Researcher: The target is elongation factor 1-beta from Thermoprotei: MAQVLVVLKVYPKDVMENLEPLVKKIEKALPQEKYKIAKWEPLDIAFGYKALMLYVTMPEETEGGTEELEEVIRGVDEVDNVEVEYITRLAF

The starting minibinder is: SNPLLEIMRKLARVLRVVRNRKIIKHLSERFLVRLKEVEKVMGGLYGDVINEARRLAKRIVGGSDEAKREFIRLYERFRRRVRNQ

Here is the predicted structure of the unmutated complex.
């Protein structure tokens, strides 16, 4: 099945030195058969505030594109905002 | 590099993407602390920009949405000024 990689910037509601707990909460909230977290990394934004760069695979033919993915992530209490950076096709 | 431009870029980035007022207030306060240090080095050259950035950041700490937009515009003008030197 054709997959895409969605790269998102996730902005927490607080200054966090360790983003791993946030990643785990997002992973728990996501429909795991459809969305898989391939990797994540911190991104320094300003003055100790970090965003989460999140790399998610999903089926290319997902209805609504990334809308559900973004909505689920925004629904996590600790998340302030989410932006899609880019989407790319994955080779089989 | 230009330390004033760097710290202003960082705050402008926060103001564009962060919605939470507590985080914006907190980071604007951190900006003001860094601005005092930068002023020691650059106040003679960029005193006008420093004074306006301080004024706007204090209003952002106070919750002004207008000051957020004004700060972003100030940063963009300053970035162009530095590029053209």
């Amino acid at each position: 099945m054709a997959q895409v990689l969605v790269v998102l910037k996730v902005y927490p509601k607080d200054v966090m030195e360790n983003l791993e707990p946030l990643v785990k909460k997002i992973e728990k909230a996501l429909p795991q058969e459809k969305y898989k977290i391939a990797k994540w990394e911190p991104l320094d934004i300003a003055f100790g505030y970090k965003a989460l760069m999140l790399y998610v695979t999903m089926p290319e033919e997902t209805e609504g594109g990334t809308e559900e993915l973004e909505e689920v992530i925004r629904g996590v209490d600790e998340v302030d905002n989410v932006e899609v950076e880019y989407i790319t096709r994955l080779a089989f | 590099s230009n330390p004033l431009l760097e710290i202003m870029r960082k705050l402008a980035r926060v103001l564009r993407v962060v919605r939470n007022r507590k985080i914006i207030k907190h980071l604007s306060e951190r900006f003001l602390v860094r601005l005092k240090e930068v002023e020691k080095v650059m106040g003679g050259l960029y005193g006008d920009v420093i004074n306006e950035a301080r004024r706007l950041a204090k209003r952002i700490v106070g919750g002004s949405d207008e000051a957020k937009r004004e700060f972003i515009r100030l940063y963009e003008r300053f970035r162009r000024r530095v590029r053209n030197q």

Modeller: All structures and binding effects here are computed, reflecting a prediction model's assessment of the interface rather than a measurement.

Researcher: What does K10V+V18Y do to the binder? K10 rests against target A46 and F47, and V18 against target Y49.

Modeller: Predicted binding is far weaker, so the starting design remains our template, the best so far. The candidate cannot be placed reliably, leaving no contacts to explain the loss.

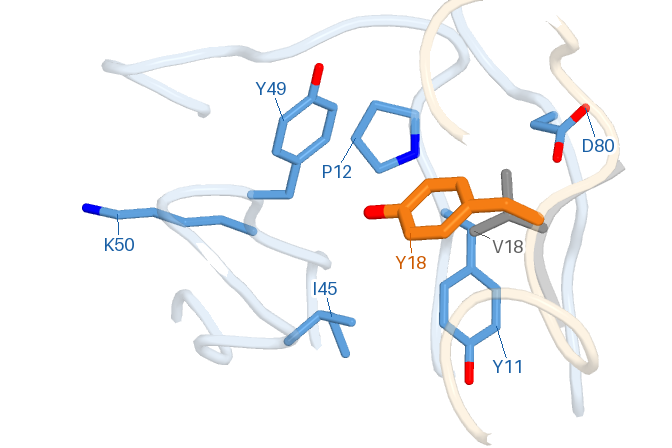
V18Y near target Y11, Y49 and D80, with the old side chain gray, the new one orange and target residues blue. These views use one predicted model apiece and draw its polar contacts as dashes; the text follows the consensus of the predictions, so the two can differ.

Researcher: What about I7D, where the binder's first helix meets target F47?

Modeller: Predicted affinity increases, and this becomes the template. Aspartate still touches F47, so the contacts don't explain the gain.

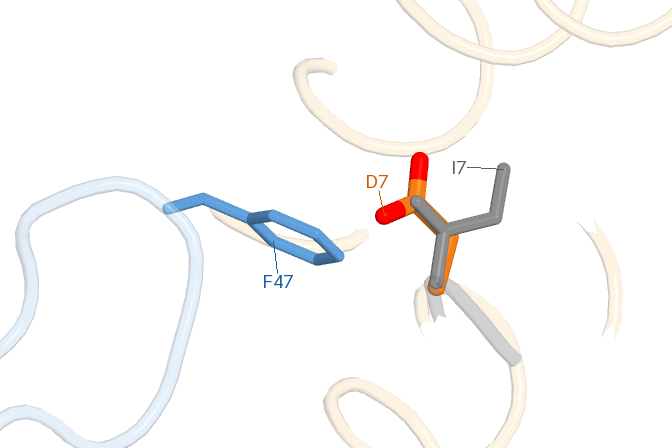
I7D beside target F47.

Researcher: And V18L+L27W? The binder's loop residue V18 touches target Y49, while L27, in its second helix, touches target F47 and Y49.

Modeller: Predicted affinity decreases sharply, and both swaps are dropped. No dependable bound arrangement emerges. The larger side chains may crowd the target's aromatic rings, but neither swap is isolated.

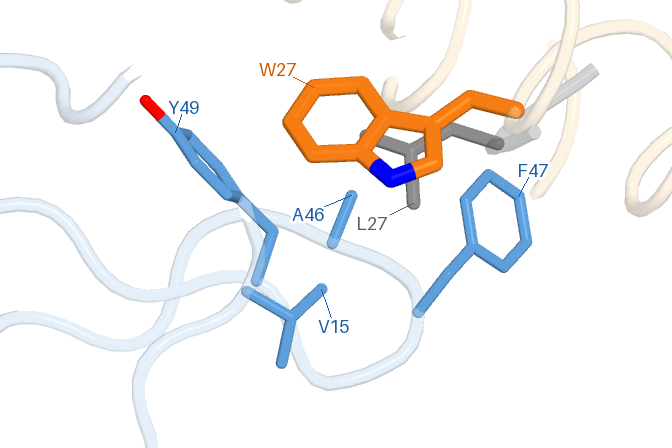
L27W with target F47 and Y49.

Researcher: How does I23Q+F31I fare? In the second helix, I23 lies against target K13, D14 and Y49, and F31 against target F47.

Modeller: Predicted binding is much weaker, so the template stands. Q23 keeps only Y49, and I31 has no lasting contact. Target F47 also loses binder D7's contact and R30's hydrogen bond. Reduced nonpolar packing at either swapped position could be responsible.

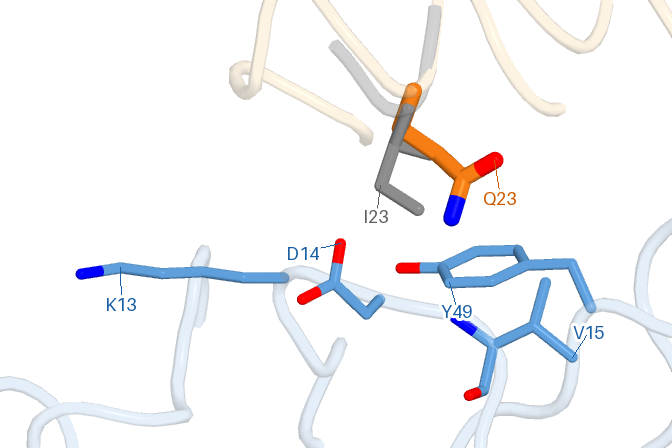
I23Q among target K13, D14, V15 and Y49.

Researcher: Consider R19V+R30G. Binder R19 sits near the similarly charged target R74 and makes a backbone hydrogen bond to target D80. Binder R30 leans on target F47 and hydrogen-bonds to its backbone.

Modeller: There is a large decrease in predicted affinity, and neither swap stays. The candidate's placement is too uncertain to show why, though glycine can destabilize a helix.

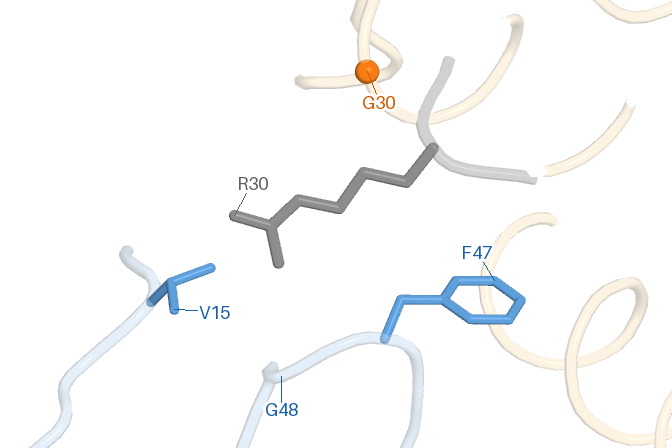
R30G, overlaid on the earlier design's pose, near target F47 and G48.

Researcher: What happens with R13H+V17I in the first helix? R13 touches target I45, close to target K9. V17 contacts target Y11 and makes a backbone hydrogen bond to target N81.

Modeller: Predicted binding is stronger, and both swaps enter the template. H13 keeps I45 and hydrogen-bonds to Y11, while I17 retains valine's interactions and adds packing against target N81 and E83. Those additions, or less charge repulsion from K9, could account for the gain.

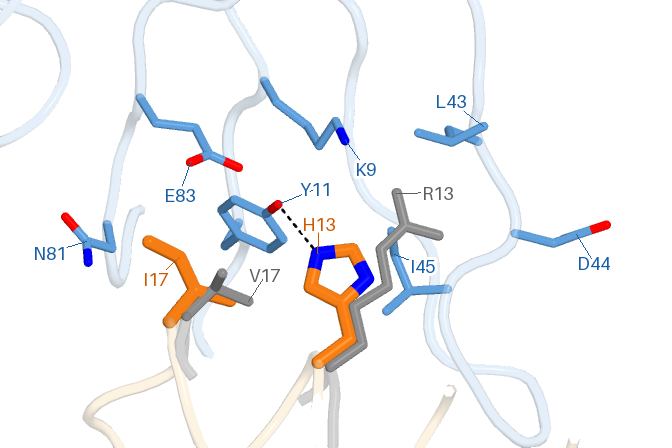
R13H+V17I with target K9, Y11, I45, N81 and E83.

Researcher: And I23L+H26L? Binder I23 meets target K13, D14 and Y49, while H26 only grazes target V15.

Modeller: The pair increases predicted affinity and is carried forward. The leucines touch the same partners as before. Leucine's preference for helices may help, but the contacts offer no explanation.

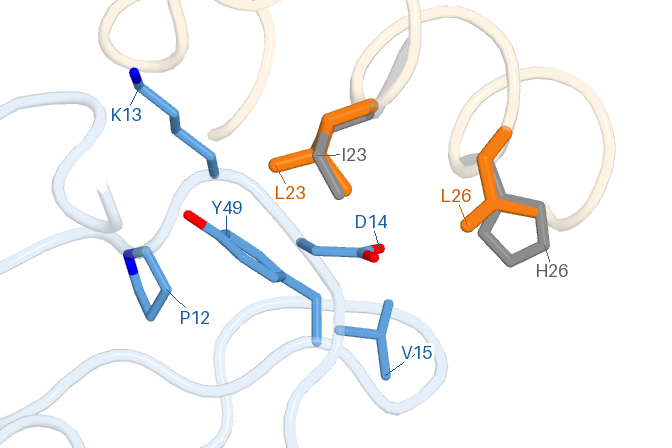
I23L+H26L beside target K13, D14, V15 and Y49.

Researcher: What does K10I do, where the binder's lysine lies along target A46 and F47?

Modeller: Predicted binding is weaker, so K10 stays. Isoleucine keeps both partners, but binder D7 and L11 lose F47, and H13 loses target I45. A branched side chain may shift how the first helix sits.

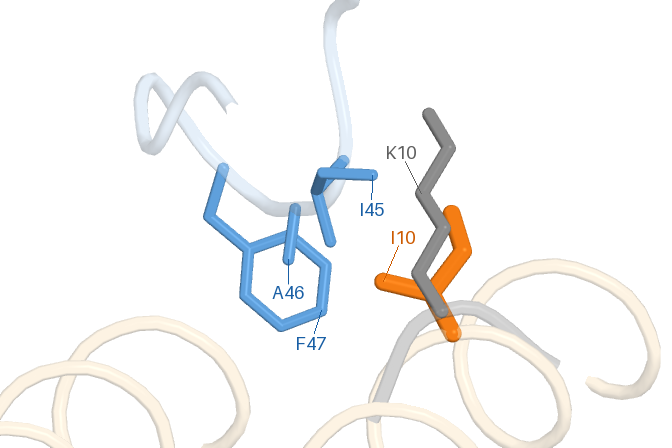
K10I near target I45, A46 and F47.

Researcher: How about L11F+L23A? Binder L11 touches target F47, and L23 spans target K13, D14 and Y49.

Modeller: Predicted affinity decreases greatly, leaving the template as it is. F11 still meets F47, but A23 merely brushes K13. Binder D7 loses F47 and H13 loses target Y11 and I45, although binder N20 and L26 settle against target K13 and V15, respectively. Added bulk in one place and a gap in another may tilt the binder.

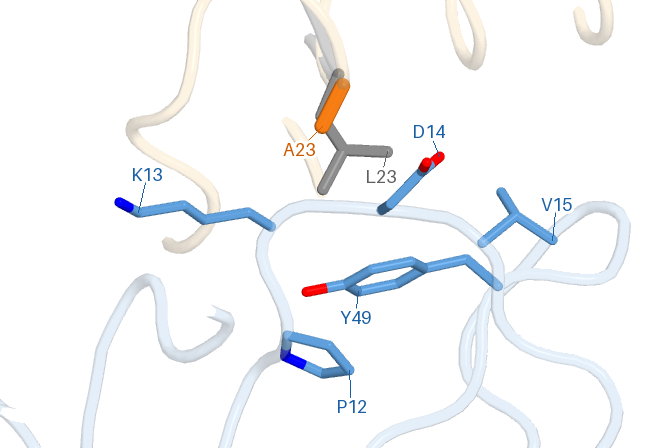
L23A with target K13, D14 and Y49.

Researcher: And D7Y+V18M, at the binder's contacts with target F47 and Y49, respectively?

Modeller: This candidate has weaker predicted binding and is set aside. Both contacts persist and M18 also reaches target Y11, but binder L11 loses F47. Either larger residue might disturb the fit.

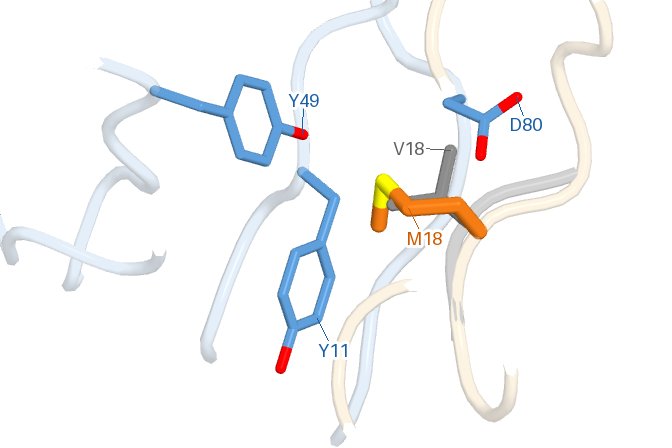
V18M among target Y11, Y49 and D80.

Researcher: What follows from I17V+K68I? I17 contacts target Y11, N81 and E83, while K68, in the binder's fourth helix, has no consistent target partner.

Modeller: Predicted affinity is essentially unchanged, and the template is retained. V17 keeps Y11 and the backbone bond to N81, giving up the other packing. This suggests that R13H supplies most of the earlier gain from R13H+V17I.

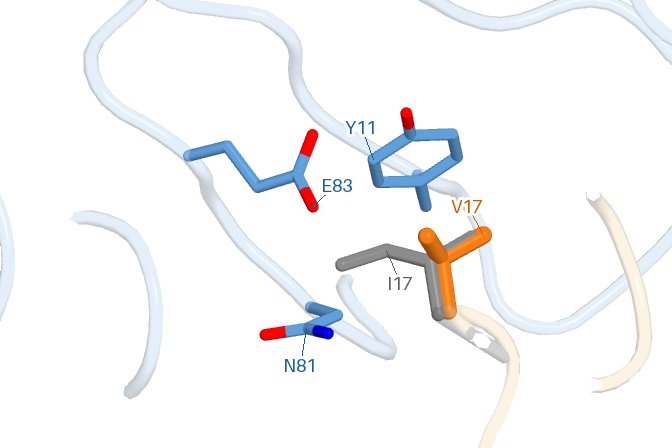
I17V beside target Y11, N81 and E83.

Researcher: What about L11G, where the binder's leucine rests on target F47?

Modeller: Predicted binding holds about level, and the template keeps L11. Glycine hardly reaches F47, so this contact appears dispensable, perhaps because several other binder residues surround the ring.

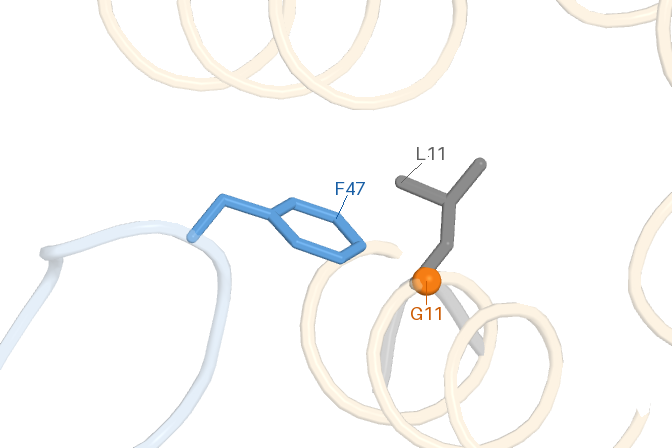
L11G next to target F47.

Researcher: And L27V? That binder leucine meets both target F47 and Y49.

Modeller: There is little change in predicted affinity, so L27 remains. Valine keeps F47 but not Y49, and binder L11 also loses F47. A smaller nonpolar residue seems sufficient here.

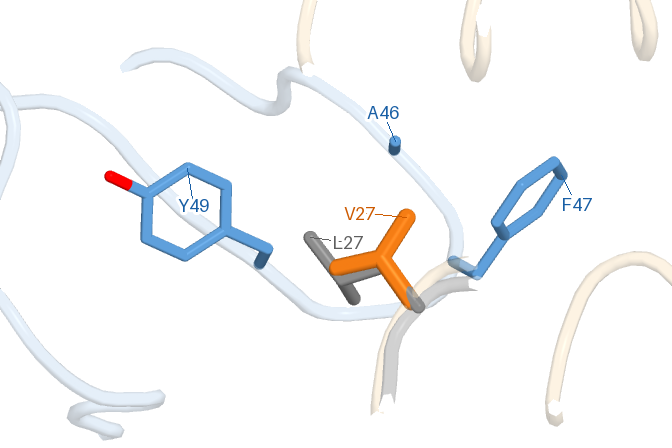
L27V near target A46, F47 and Y49.

Researcher: How does V18G fare, at the binder loop's contact with target Y49?

Modeller: Predicted affinity decreases, and V18 stays. Glycine loses Y49 and only skims target D80, while binder I17 loses its packing with target N81 and E83. Valine probably both fills space and steadies the loop.

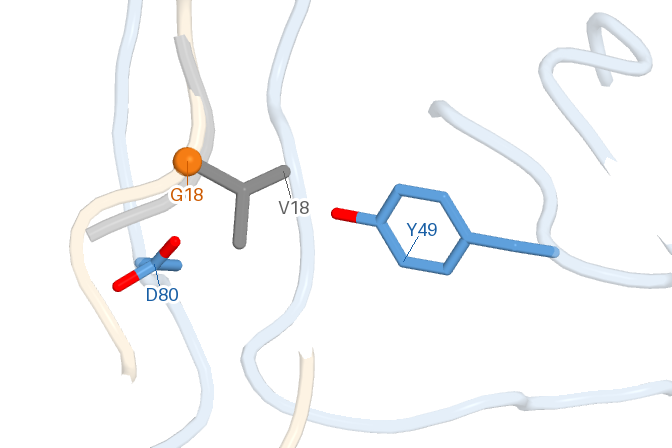
V18G with target Y49 and D80.

Researcher: What of R19H? The binder's arginine is near target R74, with a backbone hydrogen bond to target D80.

Modeller: Predicted binding is comparable, and the swap is not adopted. Histidine preserves the bond, touches target N81 and removes the pairing of positive charges. That repulsion apparently costs little.

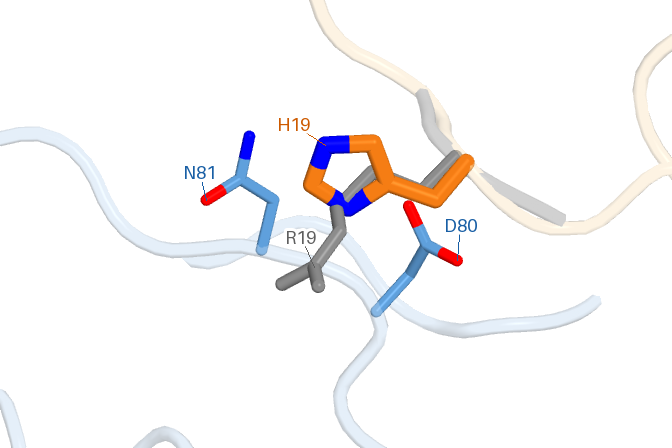
R19H beside target D80 and N81.

Researcher: And L23W+R34V in the second helix? L23 contacts target K13, D14 and Y49, and R34 contacts target F47.

Modeller: Predicted binding is far weaker, so neither swap is kept. Both positions retain their partners, and W23 adds target V15. Binder W23 and N20 gain hydrogen bonds to the K13 backbone, and R19 engages target D80 further, while binder L11 loses F47. These mostly added contacts don't explain the loss; tryptophan's bulk or the missing arginine might.

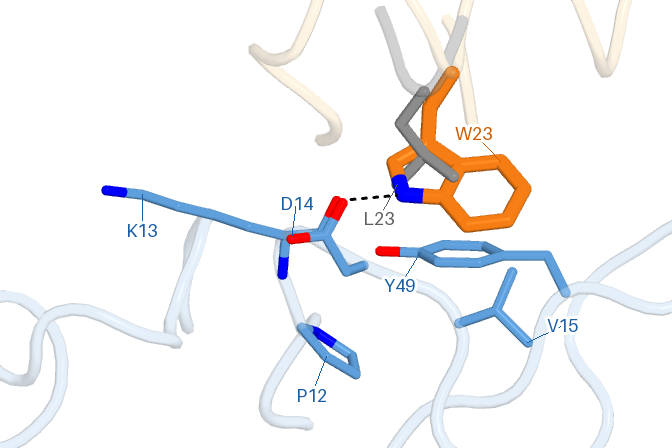
L23W among target K13, D14, V15 and Y49.

Researcher: What does R30S do? The binder's arginine lies against target F47 and hydrogen-bonds to its backbone.

Modeller: Predicted affinity stays about the same, and the template keeps R30. Serine touches F47 without the hydrogen bond, which suggests that losing this bond alone doesn't explain the R19V+R30G result.

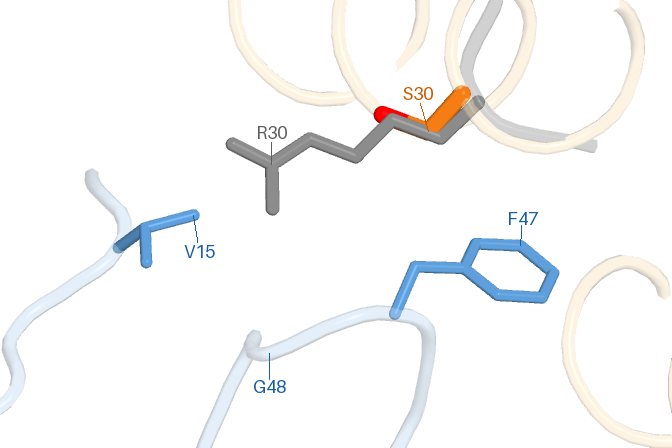
R30S near target V15, F47 and G48.

Researcher: Which design ranks best overall?

Modeller: The one carrying I7D+R13H+V17I+I23L+H26L, with far stronger predicted binding than the start: SNPLLEDMRKLAHVLRIVRNRKLIKLLSERFLVRLKEVEKVMGGLYGDVINEARRLAKRIVGGSDEAKREFIRLYERFRRRVRNQ

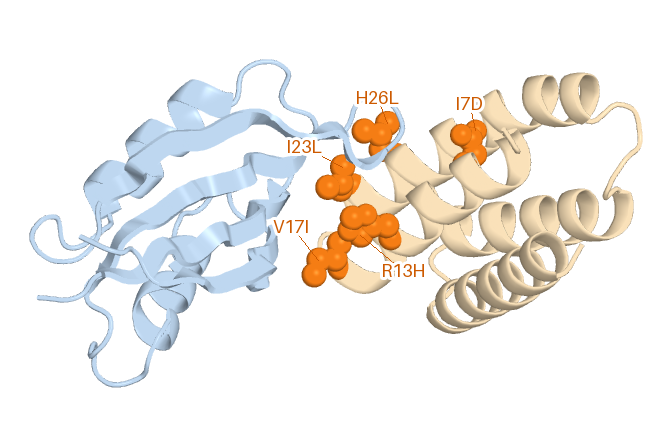
The whole final complex, with the target pale blue, the binder pale orange and side chains that differ from the start as orange spheres.

Researcher: What does this target want from a binder?

Modeller: The predictions favor two helices gathered around target F47, with the connecting loop and second helix covering target Y49. Binder positions 17, 19 and 20 add backbone hydrogen bonds to target N81 and D80.

In the binder, they favor aspartate over isoleucine at 7, lysine over isoleucine at 10, and probably histidine at 13, bonding to target Y11. Modest nonpolar side chains suit the center: isoleucine or valine at 17, valine at 18, and leucine or valine at 27. Leucines at 23 and 26, phenylalanine at 31 and arginine at 34 have support only from paired swaps. Positions 11, 19 and 30 each tolerate a smaller residue.

Avoid glycine at 18. Be wary too of enlarging 18 or 27, or putting a tiny, polar or very bulky residue at 23, since every paired candidate doing so has weaker predicted binding, even when it gains contacts.